Biochemist: This site on RuvA, the Holliday junction branch migration subunit from Flavobacterium psychrophilum, mixes greasy helical side chains with charged ones. How does a nanobody cover the first kind while accommodating the second?

The target sequence is: MIAHIQGKLVEKSPTEVVIDCNGVGYHVNISLHTYGLLPTTDFVKLFTHLIIKEDSHSLYGFAEKSEKEIFKLLISVSGIGANIARTMLSSIEPKQIINAIGSGDVGTIQSIKGIGVKTAQRTIIDLKEKVLKLYDLDQVSISQSNTNKDEALSALEVLGFIRKSAEKVVEKIVATMPDATVETIIKQALKNL

The starting nanobody, numbered sequentially and not by an antibody scheme, is: QVQLVESGGGLVQAGGSLRLSCAASGRTSDINGIGWFRQAPGKEREFVAAINWSSGSTYYADSVKGRFTISRDNAKNTVYLQMNSLKPEDTAVYYCAAFVRNRDSRSENGIEIYWGQGTQVTVSS

Backbone model:
């Protein structure tokens, strides 16, 4: 419906802007990622997606077309509405969201405020194949990282750690050291558990 | 308070076998699991094998799967590591560690780790 808005940037905040187009001020919801990309001048173009509900029309804006495409993928998942998708794009970089989905990384998706385990799993189930095709991700590297993560978690669970709590720690380690061996992951996890 | 005493280390030729023992004493009812770890000269300590105290479930590092077997004797509060087909790369100080739930722990999981003194294993070529 509305593919973009171009005009004078008359109001801005971390969550919304007002763009004046020849005397019509459009209220546009944005992410922190887009907020950081807004120009310092008073003229702006944002790619947009219109959300129509029974009692509201909400316009969502993106500095990059790639962010708009990721937003559209996210809202296609049951349990992810426009506000949750904006929070996801504000919480971690769009590229990290794509990598987490492609690798089956439930924990990274679940770490985002407002997303429970069921929604995170649904996101991966619904979007993984699309993401792998659209973004040409390295399937071999992703599969190896998941295997090492799962093996480290299995060892920690045998030792008596709660898997869910250990998963949070292990995911941070794998995010910073994606090529870490199972032994390295266990060693680093034991320092923080 | 859990105390661990390792024994069974020594010198062995490649292809040989050793059996390590880890005897636990003190409040052993609070143990969740026992792990074996090893540290080669100039390297950091690495995981070898684990056994869950109550269920008996086990897990092995890939480098030792099929060669090492971890087991326990609940009557003696002792965990064994049977090491077969030993290689020079297995040369290290082997430590056992008890993973004990402690409600007063500052750890987020409430697990405290008690280490043994270690036992030397040397595999000659």

Structural biologist: All structures and binding effects here are computed, not measured. Each trial is compared with the baseline, the best design so far.

Biochemist: Would G to F at position 35 and N to Y at position 52 tighten or loosen the nanobody's grip?

Structural biologist: Loosen it, the predictions say, so neither stays. The binder's G35 in CDR1 grazes target L159, while its N52 in CDR2 rests against target V158 and hydrogen-bonds to that residue's backbone. The variant cannot be placed reliably. Crowding by the rings or loss of that bond could be responsible.

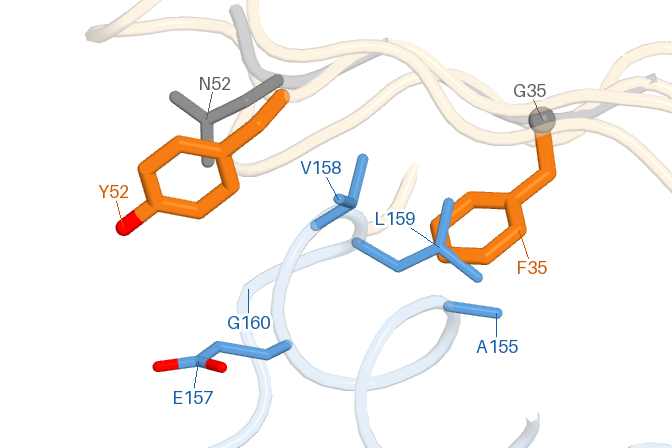
G to F at 35 and N to Y at 52 on the earlier pose near target V158 and L159, with old side chains gray, new ones orange and target residues blue. In every panel, a dashed line is a polar contact in that particular model; a bond that most other predictions lack is treated as absent in the text.

Biochemist: Do I to V at position 34 and S to D at position 107 strengthen binding?

Structural biologist: No, predicted binding stays about the same, and the baseline stands. Either residue at binder position 34 only brushes target L159. In CDR3, S107 hydrogen-bonds to the backbone of target L193, whereas D107 finds no lasting partner, so that bond seems dispensable.

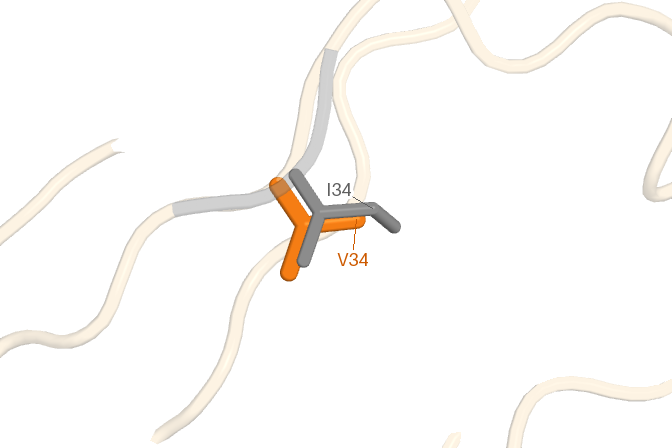
I to V at 34, with no target residue close enough to draw.

Biochemist: Can A to M at position 50 and I to L at position 51 be regarded as beneficial?

Structural biologist: Yes, the predicted benefit is large, and this becomes the baseline. Binder A50 touches target V158 and L159, and M50 reaches A155 as well, while position 51 only skims V158 either way. The long, flexible methionine plausibly fills this nonpolar patch better, though the mutations arrive together.

The pose also shifts. Binder N32 gains a hydrogen bond to the backbone of target L159, binder E44 meets target T181, and binder R45 forms a salt bridge with target E183. The binder's F47, Y59 and F99 lose contact with target I186, A155 and F161, respectively.

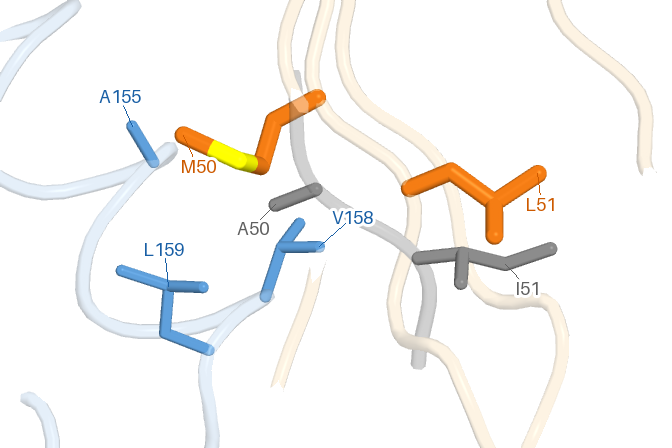
A to M at 50 and I to L at 51, with target A155, V158 and L159.

Biochemist: True or false: N to I at position 52 with Y to F at position 59 changes binding very little.

Structural biologist: False; modelled binding deteriorates sharply, and both are dropped. Isoleucine's side chain cannot replace the hydrogen bond from binder N52 to the backbone of target V158. Phenylalanine removes the hydroxyl of Y59, a CDR2 residue lying against target E151 and S154. No dependable pose emerges, and either loss might matter.

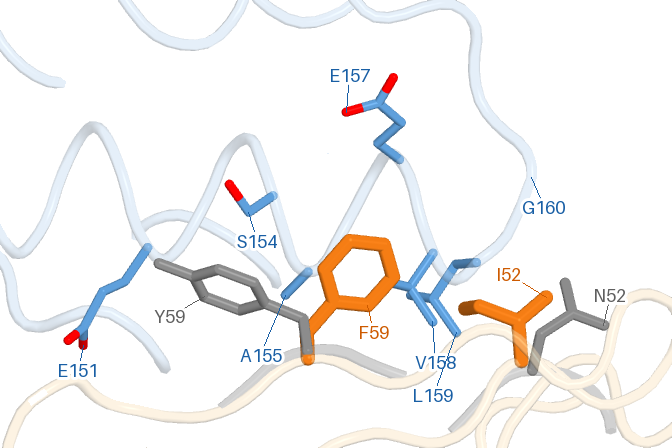
N to I at 52 and Y to F at 59 on the earlier pose, near target E151, S154 and V158.

Biochemist: Would N to I at position 32 and T to F at position 58 tighten or loosen the grip?

Structural biologist: Tighten it, by prediction, and both join the baseline. In CDR1, position 32 trades its hydrogen bond to the backbone of target L159 for nonpolar packing against that leucine. Binder position 58 hardly reaches target V158 before or after, making I32 the likelier contributor, though it is not isolated.

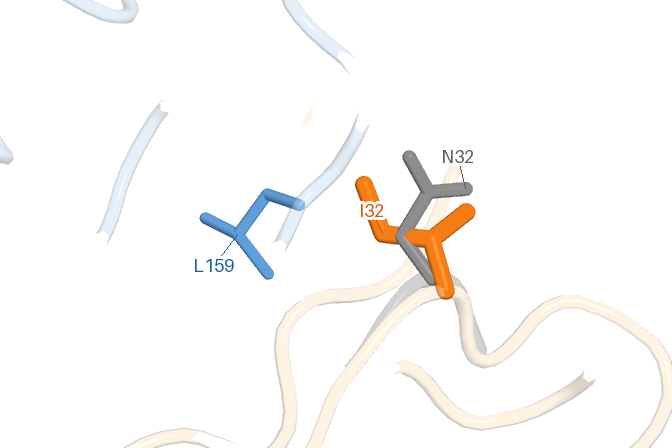
N to I at 32, beside target L159.

Biochemist: Do M to A at position 50 and F to T at position 58 strengthen binding?

Structural biologist: No, computed binding gets much weaker, so the baseline holds. The variant has no trustworthy pose. Binder F58 is marginal to the interface, but M50 covers target A155, V158 and L159, so shortening it probably leaves a gap.

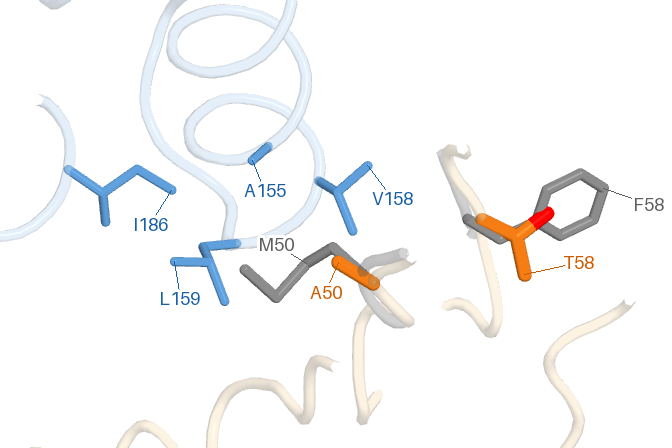
M to A at 50 and F to T at 58 on the earlier pose, near target A155, V158 and L159.

Biochemist: Are G to K at position 33 and Y to F at position 59 beneficial?

Structural biologist: No, they are predicted to be very detrimental and are discarded. Binder G33 sits at the edge of target L159, where a long, charged lysine may fit poorly. Binder Y59 again loses its hydroxyl beside target E151 and S154. The variant's placement is uncertain, as is the cause.

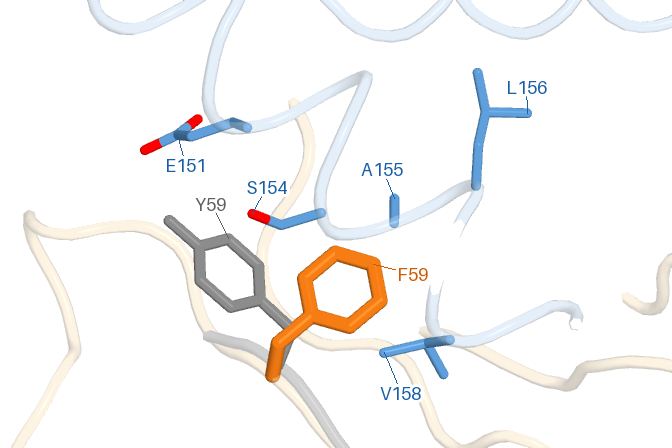
Y to F at 59 on the earlier pose, near target E151, S154 and A155.

Biochemist: True or false: Y to F at position 59 with F to S at position 99 makes little difference.

Structural biologist: False; expected binding falls steeply, with no reliable pose, and neither is kept. F99 in CDR3 lies against target L159, I186 and L190, a greasy surface that a small, polar serine would cover poorly. Still, F59 appears in three badly faring pairs and never alone, so it may share the blame.

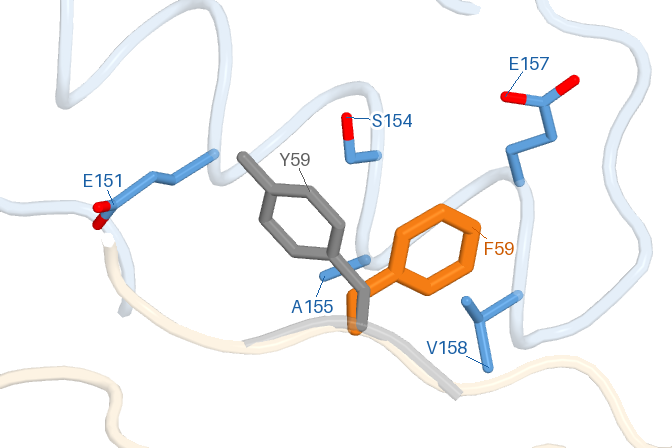
Y to F at 59 on the earlier pose, near target E151, S154 and V158.

Biochemist: Would N to R at position 52 and I to L at position 113 tighten or loosen the grip?

Structural biologist: Loosen it, in the model, leaving the baseline unchanged. Binder R52 still touches target V158 but loses the hydrogen bond to its backbone. In CDR3, L113 leans on target K187 as I113 does. That points toward the missing bond, which asparagine's short amide seems well placed to make.

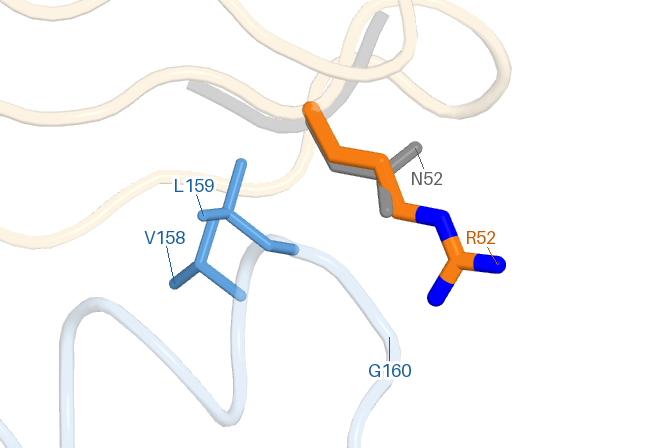
N to R at 52, with target V158, L159 and G160.

Biochemist: Do M to Y at position 50 and F to E at position 58 strengthen binding?

Structural biologist: No, predicted binding gets far weaker, and both are rejected. No convincing pose is found. A rigid tyrosine may not fit where binder M50 settles against target A155, V158 and L159, and E58 adds a charge where F58 just grazes target V158.

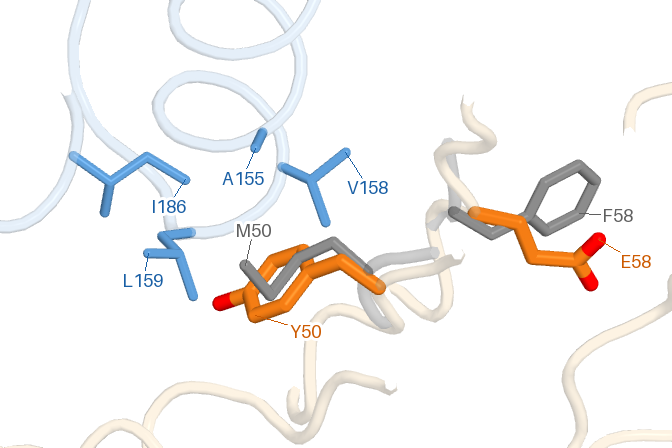
M to Y at 50 and F to E at 58 on the earlier pose, near target A155, V158 and L159.

Biochemist: Can M to A at position 50 and L to I at position 51 be considered beneficial?

Structural biologist: No, this reversal is computed to be highly detrimental, so M50 and L51 remain. Methionine's packing against target A155, V158 and L159 shrinks to a faint touch on V158, and binder I32 loses target L159 too. Position 51 stays peripheral, which suggests that M50 both fills the patch and helps seat CDR1.

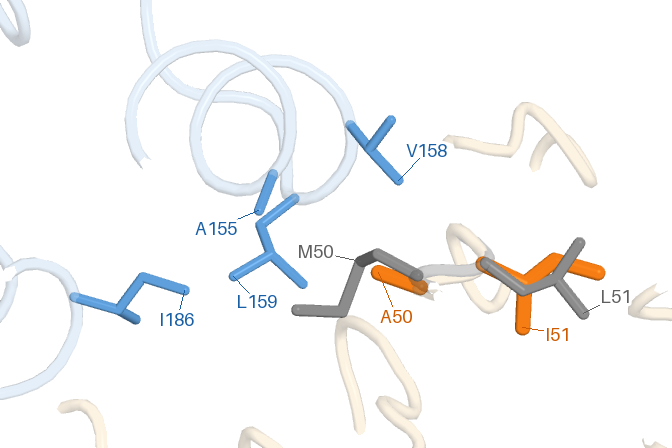
M to A at 50 and L to I at 51, with target A155, V158 and L159.

Biochemist: True or false: M to A at position 50 with I to T at position 113 changes binding very little.

Structural biologist: False; predicted binding deteriorates greatly, and the baseline stays. The pose is unresolved. Threonine offers target K187 less nonpolar surface than binder I113 does, but A50 now fares badly alongside three different mutations, making the lost methionine the likely common cause.

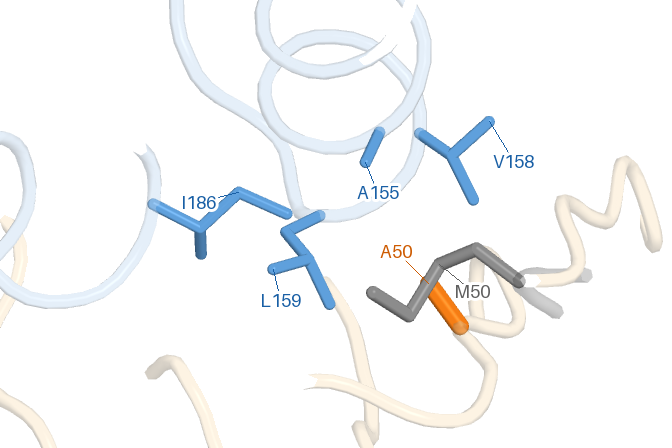
M to A at 50, with target A155, V158, L159 and I186.

Biochemist: Would N to I at position 52 and I to F at position 111 tighten or loosen the grip?

Structural biologist: Loosen it considerably, by prediction, so neither carries forward. The nanobody adopts a different pose. Its position 52 leaves target V158 and the backbone hydrogen bond for target L32 and S91. Position 111, in CDR3, leaves target L190 for target P14, T15 and L32. The lost bond or the added bulk may disfavor the original site.

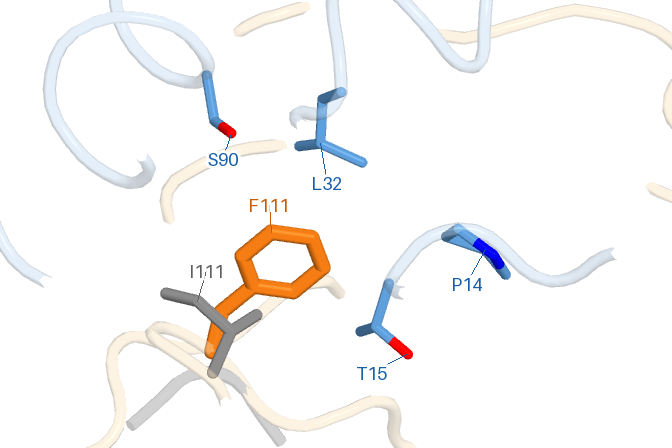
I to F at 111, with the old binder laid onto the new pose near target P14, T15 and L32.

Biochemist: Do G to S at position 33 and Y to A at position 59 strengthen binding?

Structural biologist: No, modelled binding stays about the same, and the baseline is retained. Binder S33 brushes target V158 as well as L159. Binder A59 keeps target S154 but loses E151, and binder F47 loses target A155. The ring at 59 therefore appears unnecessary, at least alongside S33.

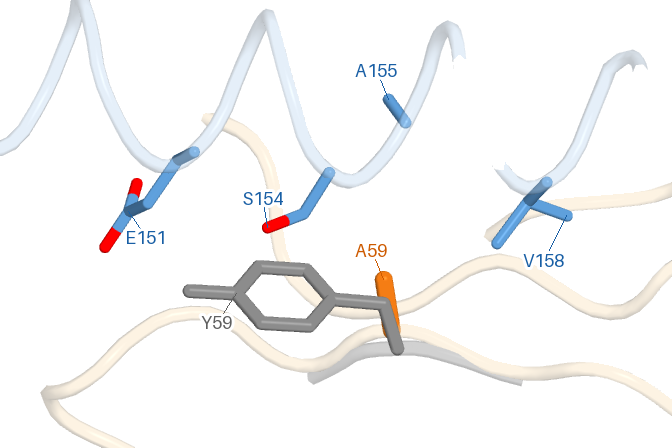
Y to A at 59, with target E151, S154, A155 and V158.

Biochemist: Can Y to T at position 59 and I to V at position 111 be regarded as beneficial?

Structural biologist: Yes, they are predicted to be beneficial, and both are kept. Binder T59 gives up target E151, retains S154 and gains A155 and V158, while binder V111 preserves the contact with target L190. A compact, branched threonine may sit more snugly against the helix, though valine could contribute.

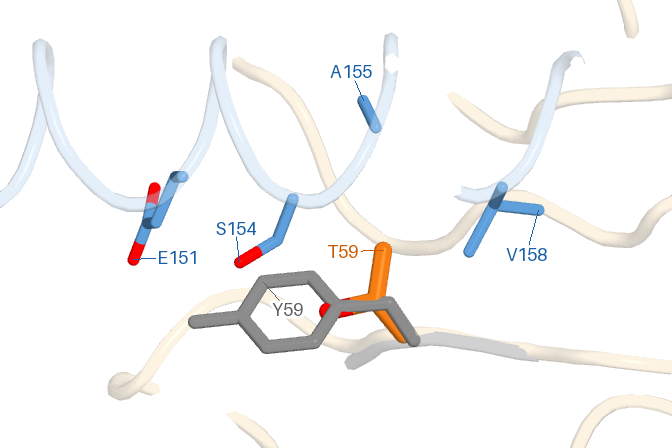
Y to T at 59, with target E151, S154, A155 and V158.

Biochemist: Which design comes out best overall?

Structural biologist: That one, carrying I32, M50, L51, F58, T59 and V111. It is predicted to bind far better than the start, with a confidently modelled interface.

Its sequence is: QVQLVESGGGLVQAGGSLRLSCAASGRTSDIIGIGWFRQAPGKEREFVAMLNWSSGSFTYADSVKGRFTISRDNAKNTVYLQMNSLKPEDTAVYYCAAFVRNRDSRSENGVEIYWGQGTQVTVSS

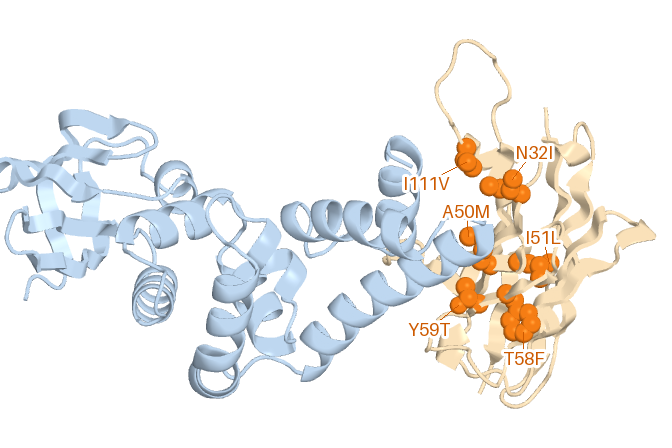
The final complex, with the target pale blue, the binder pale orange and side chains that differ from the start as orange spheres.

Biochemist: So what does this target want from a binder?

Structural biologist: The predictions favor well-fitted nonpolar cover for target A155, V158 and L159: flexible methionine at binder position 50, probably helped by aliphatic I32 and compact T59. They also favor N52 for its hydrogen bond to the target backbone, with aromatic F99 and a modest aliphatic residue at 111 over target L190. Binder F47 against target E151, A155 and V182, and the salt bridge from binder R45 to target E183, add framework support, though neither is varied.

They disfavor alanine or tyrosine at 50 and replacing N52. Since the mutations come in pairs, the cases against K33, F35, F59, S99 and F111 are more tentative.